Designing a nanobody against a tail fiber assembly protein

The surface this nanobody covers, on a tail fiber assembly protein from Pectobacterium zantedeschiae, is a patch of helices bordered by a loop at the end of the chain. It mixes charged, polar and hydrophobic side chains. All structures and binding outcomes here come from computation, not experiment.

Target sequence: MGKWVTDLEAQRQTLIVNKKSELNTRLSQASERIQVLSDAIELNLATEEEKNELKAWRNYRLQLSRVDINSEQFVFPDIPSLA

Starting nanobody: QVQLVESGGGLVQPGGSLRLSCAASRSVSSFFYVGWYRQAPGKERESVASHFAGLPPTYADSVKGRFTISRDNAKNTVYLQMNSLKPEDTAVYYCTTRELFSRERSWGQGTQVTVSS

Structure prediction before any mutation:
Amino acid sequence: MGKWVTDLEAQRQTLIVNKKSELNTRLSQASERIQVLSDAIELNLATEEEKNELKAWRNYRLQLSRVDINSEQFVFPDIPSLA
Amino acid sequence: QVQLVESGGGLVQPGGSLRLSCAASRSVSSFFYVGWYRQAPGKERESVASHFAGLPPTYADSVKGRFTISRDNAKNTVYLQMNSLKPEDTAVYYCTTRELFSRERSWGQGTQVTVSS
């Protein structure tokens, strides 16, 4: 029996679980800020800077939704970038 | 936490140019937001240039086409290139940043720009 194959699969599963947890945290944080900024726009209280901030958070959340959590080369975006 | 130091201000004639620098104590590539604000005597602080990572920069209408914000990761510095300066650009200019998921901004101490003949 290949013990190293079993150990590698367990390590891979742990990594995936940790990445999913962090992904969910980042999605939740981005969504919270999007909701507050969206409320400000709907109430006609948003500044031009706040409107641009909303776009930046939406771009970031979209990038998060497209990550391949199973990729060995996956790295969380620290800062939103142009797609 | 993040320390910001502005420089490059001074006295310049109308039509002249200045480049403001903002040295940061952390990598400028990690900033979700960088911006330049200015405050003239007796007026409120106003946004001049804004750059949210992932988007094009935006500018106040009064400076569009004349001012350009940029970042230099190798020098850990944010710049504001100011061309075609006018007397109404006279103010103290402040650099500001926000890190990803931070709700608080970091501010520099400011640099004086005076446009006068």
């Amino acid at each position: 029996m290949g013990k190293w194959v079993t150990d590698l699969e367990a390590q891979r599963q742990t990594l995936i679980v940790n990445k999913k947890s962090e992904l969910n945290t980042r999605l939740s944080q981005a969504s919270e800020r999007i909701q507050v900024l969206s409320d400000a726009i709907e109430l006609n209280l948003a500044t031009e800077e706040e409107k641009n901030e909303l776009k930046a958070w939406r771009n970031y959340r979209l990038q998060l939704s497209r990550v391949d959590i199973n990729s060995e080369q996956f790295v969380f975006p620290d800062i939103p970038s142009l797609a | 936490q993040v320390q910001l130091v502005e420089s490059g201000g001074g006295l310049v004639q109308p039509g002249g140019s200045l480049r403001l620098s903002c040295a940061a104590s952390r990598s400028v590539s990690s900033f979700f937001y960088v911006g330049w604000y200015r405050q003239a005597p007796g007026k409120e602080r106003e946004s001049v240039a804004s750059h949210f990572a992932g988007l094009p920069p935006t500018y106040a209408d009064s400076v569009k086409g004349r001012f350009t914000i940029s970042r230099d990761n190798a020098k850990n510095t944010v710049y504001l290139q100011m061309n075609s300066l006018k007397p109404e650009d006279t103010a103290v200019y402040y650099c500001t940043t926000r890190e990803l998921f931070s709700r608080e901004r970091s501010w520099g101490q400011g640099t004086q720009v005076t446009v006068s003949s």

Numbering is sequential along each chain, not by an antibody scheme. Every mutation is in the binder, and each step is built on and compared with the incumbent, the best design so far.

1. What does R to S at position 98, in CDR3, do? Result: predicted binding is reduced. Binder R98 forms a salt bridge with target E53, though it also lies near the like-charged R33. Serine cannot supply that bridge, a likely cost, and the variant's placement is uncertain.

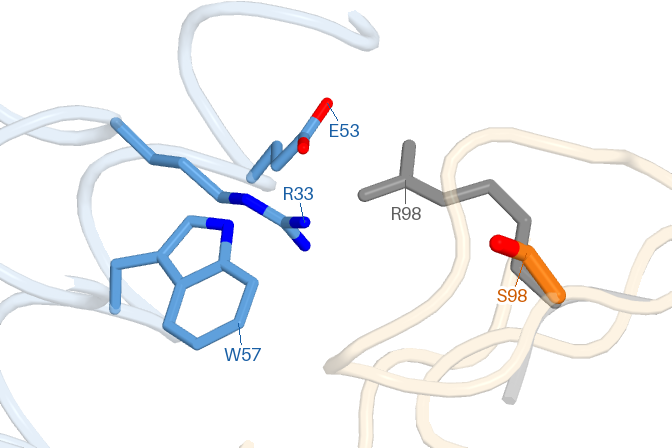
R to S at position 98, overlaid on the earlier pose near R33, E53 and W57, with the old side chain gray, the new orange and the target blue. The close-ups each come from a single predicted structure, whose polar contacts are dashed; the text follows the consensus of the predictions, so the two can differ.

2. What about S to G at position 29 and Y to I at position 33, in CDR1, with L to Y at position 100, in CDR3? Result: predicted affinity falls. In the incumbent, S29 grazes target I79, Y33 meets target E49, and L100 rests against target W57 and Y60. With no reliable model of the new complex, no single mutation can be blamed.

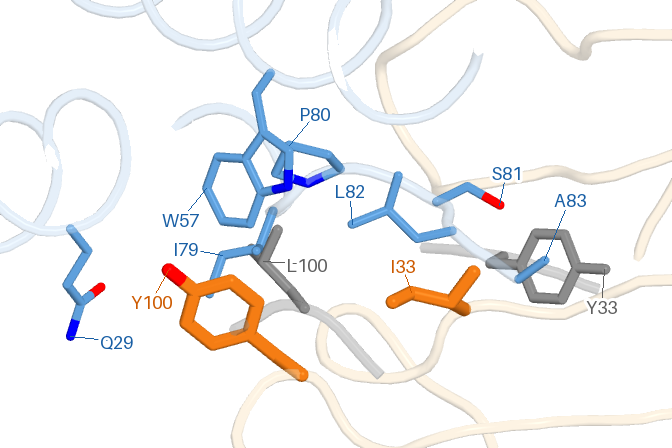
The mutations at positions 100 and 33, with target Q29, W57 and I79 to A83.

3. Suppose we combine F to D at position 32 (CDR1), F to K at position 52 (CDR2) and L to G at position 100? Result: the variant underperforms in silico, and its pose is doubtful. Binder F32 covers target A56 and W57, while F52 covers target E49, N52, E53 and A56. Stripping these rings and the leucine probably sacrifices too much hydrophobic contact.

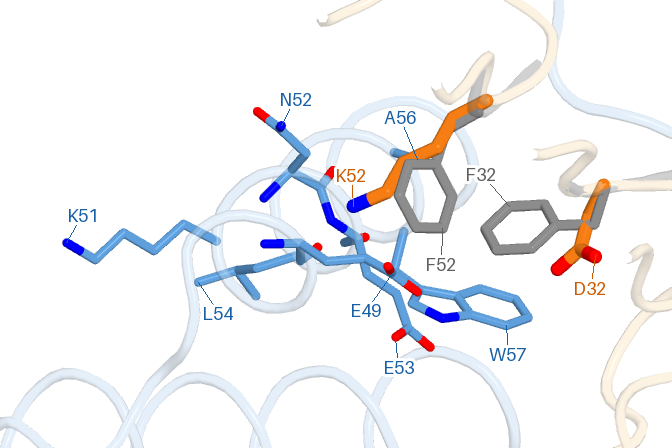
The mutations at positions 52 and 32, overlaid near target E49, E53, A56 and W57.

4. How does L to P at position 55, in CDR2, fare? Result: the predicted effect is negative. Leucine leans on target K55 and A56. Proline is shorter and constrains the backbone, either of which might matter, but no dependable pose emerges.

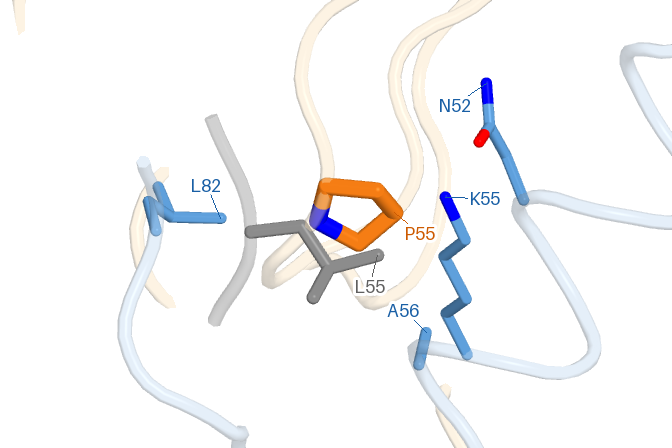
L to P at position 55, with target N52, K55 and A56.

5. And S to W at position 102, in CDR3? Result: it is computed to be unfavorable. Serine only brushes target R33. There may be no room for a large ring, though the model is too uncertain to show a clash.

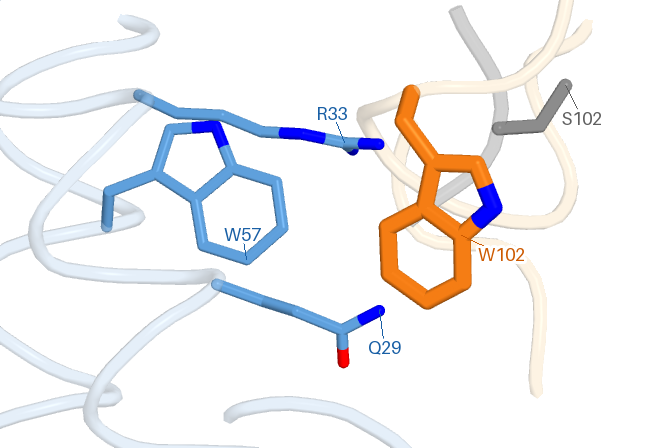
S to W at position 102, overlaid near target Q29, R33 and W57.

6. What follows from F to W at position 52? Result: predicted binding is improved, and this becomes the incumbent. Tryptophan keeps contact with target N52, E53 and A56, while both it and binder Y33 ease away from target E49. These contacts do not explain the gain.

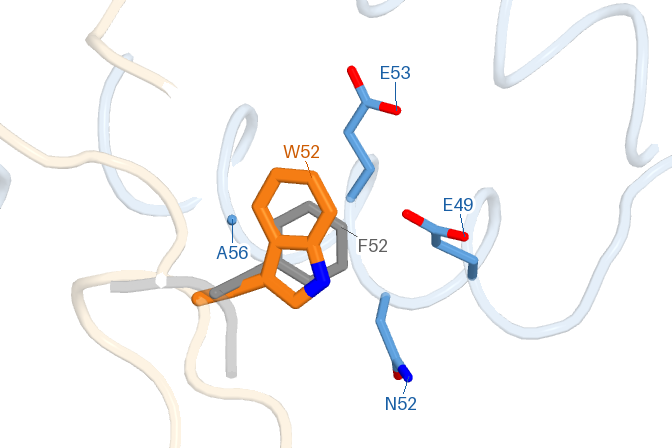
F to W at position 52, with target E49, N52, E53 and A56.

7. What of F to W at position 32, L to D at position 55 and F to Y at position 101 (CDR3) together? Result: predicted affinity falls sharply, with no trustworthy pose. Binder F101 normally nestles among target R26, Q29, W57 and Y60. Its new hydroxyl, the larger ring at 32 or the charge at 55 could each disturb a close fit.

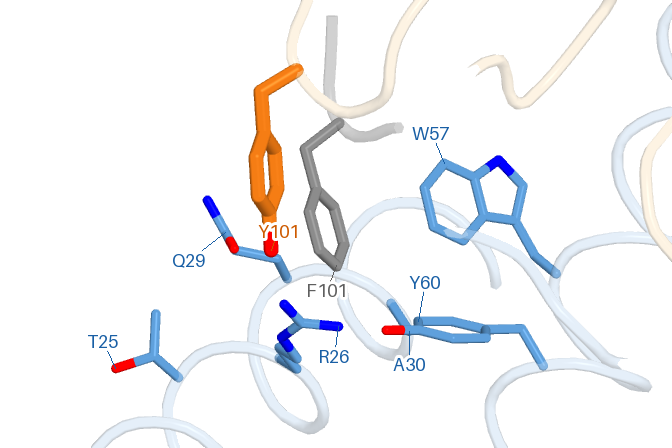
F to Y at position 101, overlaid near target R26, Q29, W57 and Y60.

8. How does G to V at position 54, in CDR2, compare? Result: predicted binding is reduced. Glycine lies lightly against target N59, S81 and L82. Valine branches next to the backbone and may strain the loop, although its placement is unresolved.

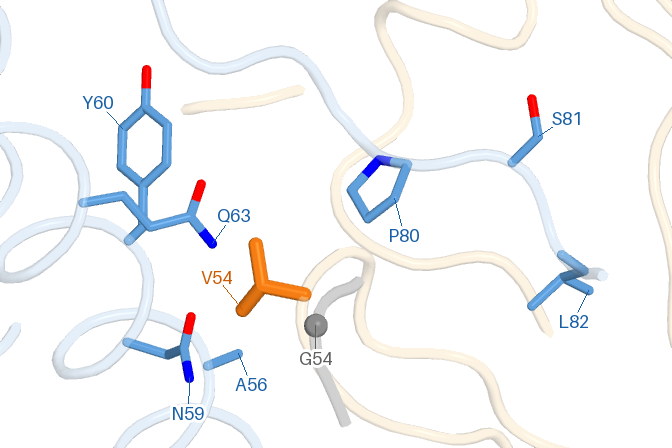
G to V at position 54, with target N59, S81 and L82.

9. And G to W at position 54? Result: predicted affinity rises greatly, giving a new incumbent. Tryptophan spans target N59, Y60, Q63, I79 and P80, apparently filling a space between helix and loop that glycine leaves empty and valine is too short to bridge. Binder S29 also gains contact with target D78 and a backbone hydrogen bond with I79, and binder L55 reaches target N52.

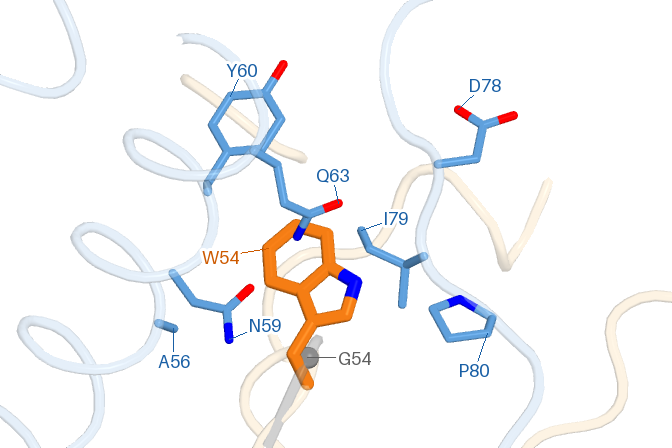
G to W at position 54, with target N59, Y60, Q63, I79 and P80.

10. What happens with S to W at position 30 (CDR1), F to V at position 32 and W to H at position 52? Result: the predicted effect is strongly negative, and the binder cannot be placed reliably. Bulk arrives where serine just skims target I79, while both side chains flanking target A56 shrink. Their shares of the loss cannot be separated.

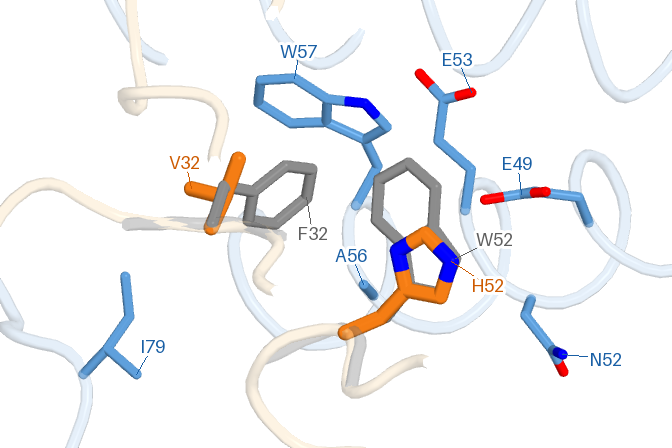
The mutations at positions 52 and 32, overlaid near target E53, A56 and W57.

11. Where do Y to F at position 33, H to Y at position 51 (CDR2) and F to L at position 101 lead? Result: the trio underperforms in silico. Position 33 still grazes target E49, and 51 still meets target L82. Leucine at 101 retains target R26 and hydrogen-bonds to Q29 through backbone, but loses W57 and Y60. That loss, with binder S29 leaving the target loop, may outweigh the new hydrogen bonds here and elsewhere.

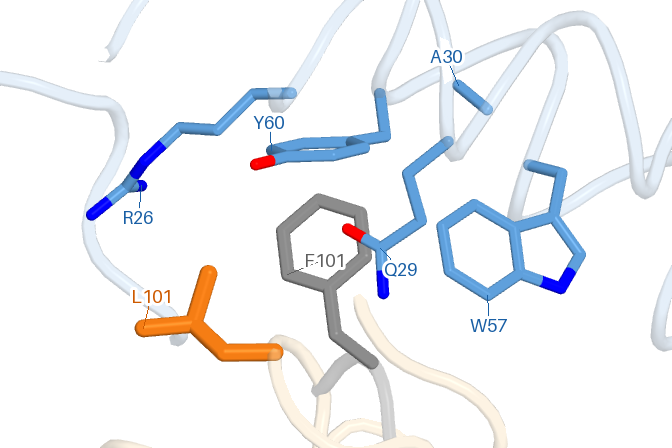
F to L at position 101, with target R26, Q29, W57 and Y60.

12. What does W to Y at position 52 bring? Result: predicted affinity falls. Tyrosine keeps the same target neighbors and adds a hydrogen bond to E49, while binder S29 loses contact with target D78. The contacts offer no clear reason, but an extra hydrogen bond evidently guarantees nothing.

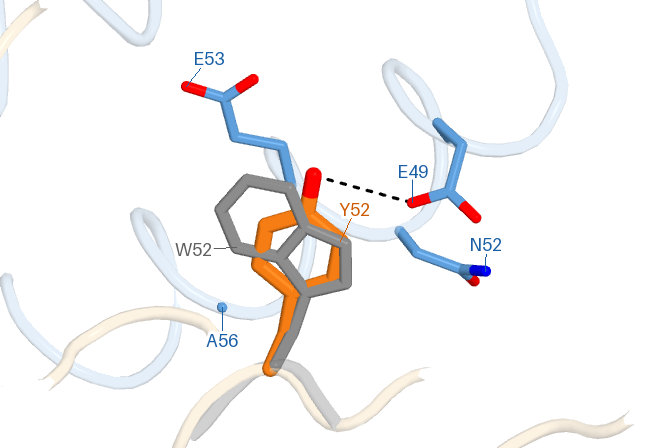
W to Y at position 52, with target E49, N52, E53 and A56.

13. What about F to N at position 101? Result: it is computed to be unfavorable. Asparagine hydrogen-bonds to target Q29 but gives up the ring's packing against R26, Q29, W57 and Y60. This isolated mutation suggests that the hollow prefers a broad nonpolar surface.

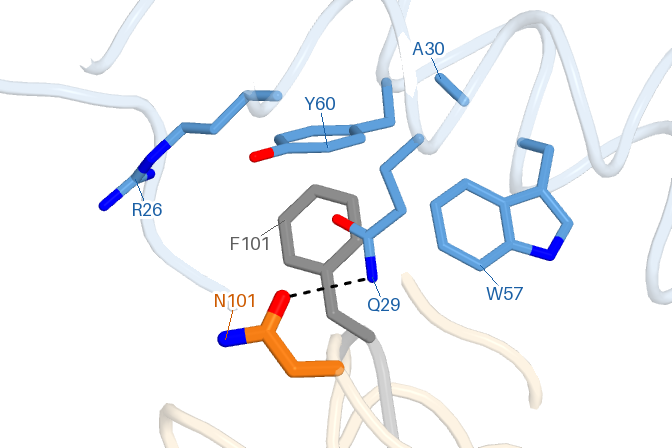
F to N at position 101, with target R26, Q29, W57 and Y60.

14. And W to N at position 52? Result: predicted binding is greatly reduced, and no firm pose is found. A small amide probably cannot cover the target helix from E49 to A56 as a large ring does.

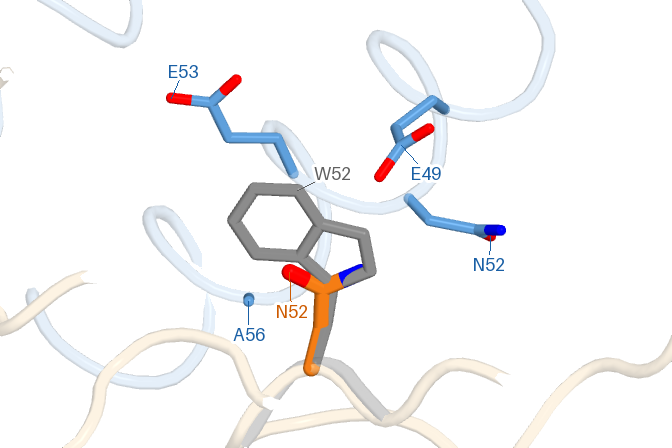
W to N at position 52, overlaid near target E49, N52, E53 and A56.

15. What comes of S to R at position 30? Result: predicted binding is essentially unchanged, and the incumbent stays. Arginine, like serine, only skims target I79, so its charge seems to find no partner.

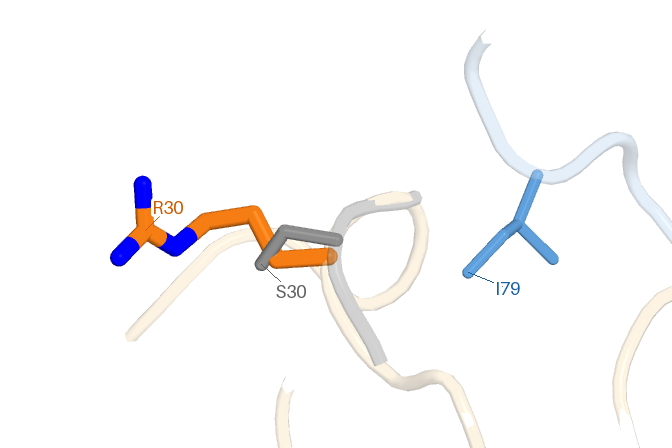
S to R at position 30, with target I79.

16. How does W to Q at position 54 do? Result: the predicted effect is strongly negative. The pose is uncertain, but flexible, polar glutamine presumably cannot replace the flat ring between target Y60 and P80.

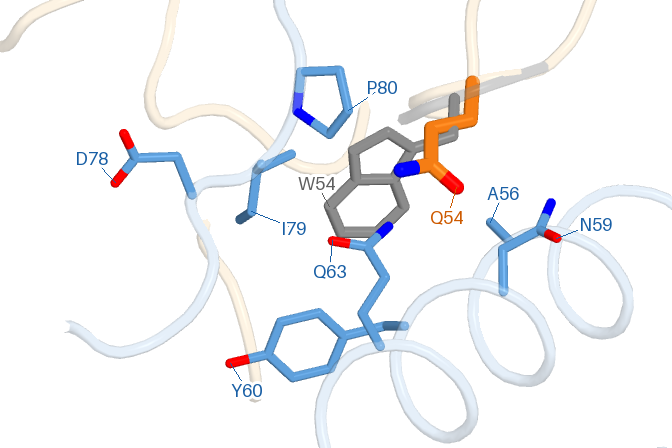
W to Q at position 54, with target N59, Y60, I79 and P80.

17. Suppose we make S to D at position 29, W to G at position 54 and R to K at position 98? Result: the variant badly underperforms in silico. Aspartate loses serine's hold on target D78 and I79, glycine merely brushes target N59 and P80, and lysine misses the salt bridge to target E53. Binder framework residues R71 and N73 also lose hydrogen bonds to the target loop. Step 9 makes the missing tryptophan a likely contributor.

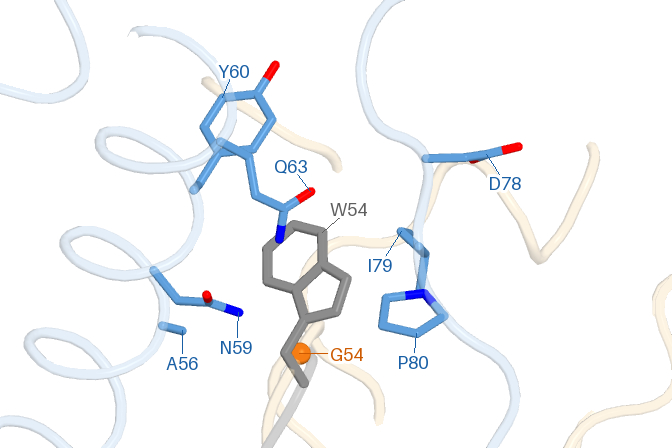
W to G at position 54, with target N59, Y60, I79 and P80.

18. What of S to A at position 30, W to Y at position 52 and L to Q at position 55? Result: predicted affinity falls steeply, without a credible pose. Tyrosine alone is unfavorable in step 12. Glutamine may add to the cost by replacing leucine's hydrophobic contact with target N52, K55 and A56.

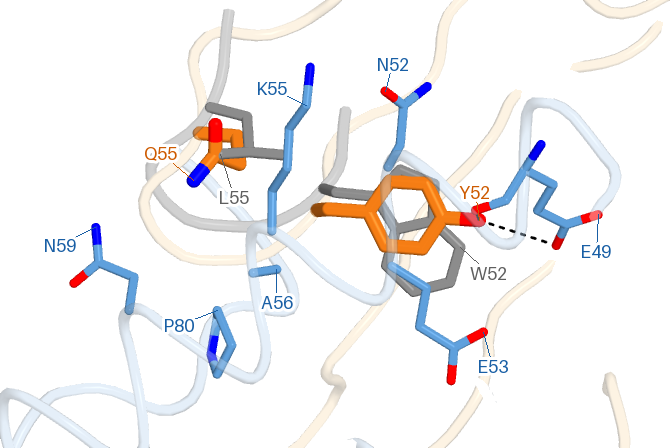
The mutations at positions 52 and 55, with target E49, N52, K55 and A56.

19. What about W to F at position 52, L to I at position 55 and S to G at position 102? Result: predicted binding is improved, and all three are kept. Phenylalanine holds target E49, N52 and E53 but releases A56, and isoleucine keeps leucine's partners. Glycine gains a backbone hydrogen bond to target R33, where serine has no steady contact. Binder S29 loses the target loop, but binder W54 hydrogen-bonds to the D78 backbone, and binder F32 and F101 reach target E53 and A30, respectively. No single mutation can take the credit.

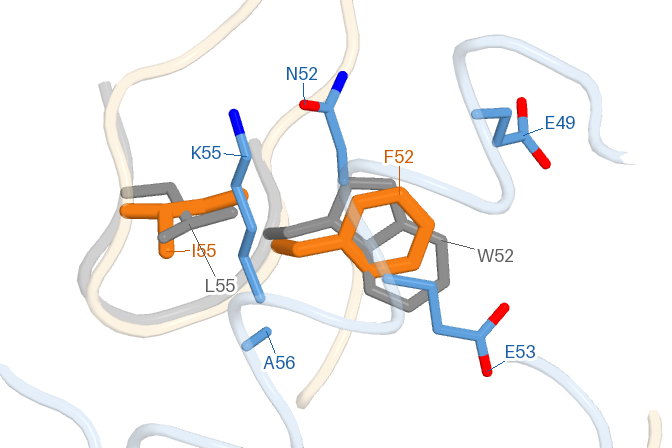
The mutations at positions 52 and 55, with target E49, N52, E53, K55 and A56.

This incumbent is the best design overall, with a confidently modelled interface and predicted binding far better than at the start. It carries W54, I55 and G102, with position 52 back to F.

Final sequence: QVQLVESGGGLVQPGGSLRLSCAASRSVSSFFYVGWYRQAPGKERESVASHFAWIPPTYADSVKGRFTISRDNAKNTVYLQMNSLKPEDTAVYYCTTRELFGRERSWGQGTQVTVSS

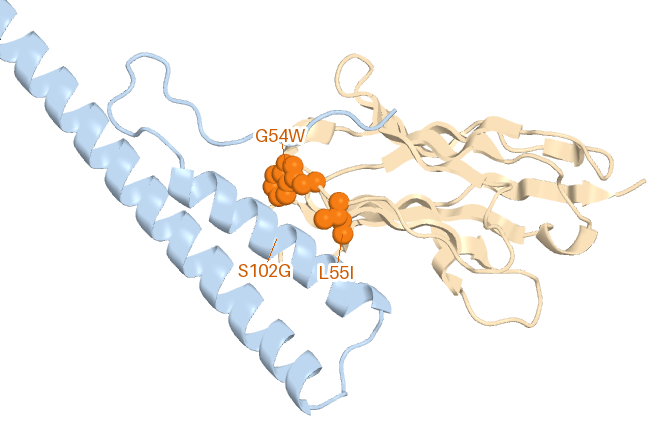
The final complex, with the target pale blue, the binder pale orange and side chains that differ from the start as orange spheres.

What does this target want? The predictions favor, most clearly, tryptophan at binder position 54, bridging the target's Y60 helix and I79 loop. They also favor F or W at 52, phenylalanine at 101 against target W57 and Y60, and arginine at 98 opposite target E53. Less directly tested are F32, L100, an aliphatic residue at 55 and a small one at 102. The final model adds binder R105 paired with target E49, and framework R71 and N73 holding the target loop. The predictions argue against proline at 55, tryptophan at 102, valine at 54, and above all trading the rings at 52, 54 or 101 for polar side chains, even when a hydrogen bond is gained.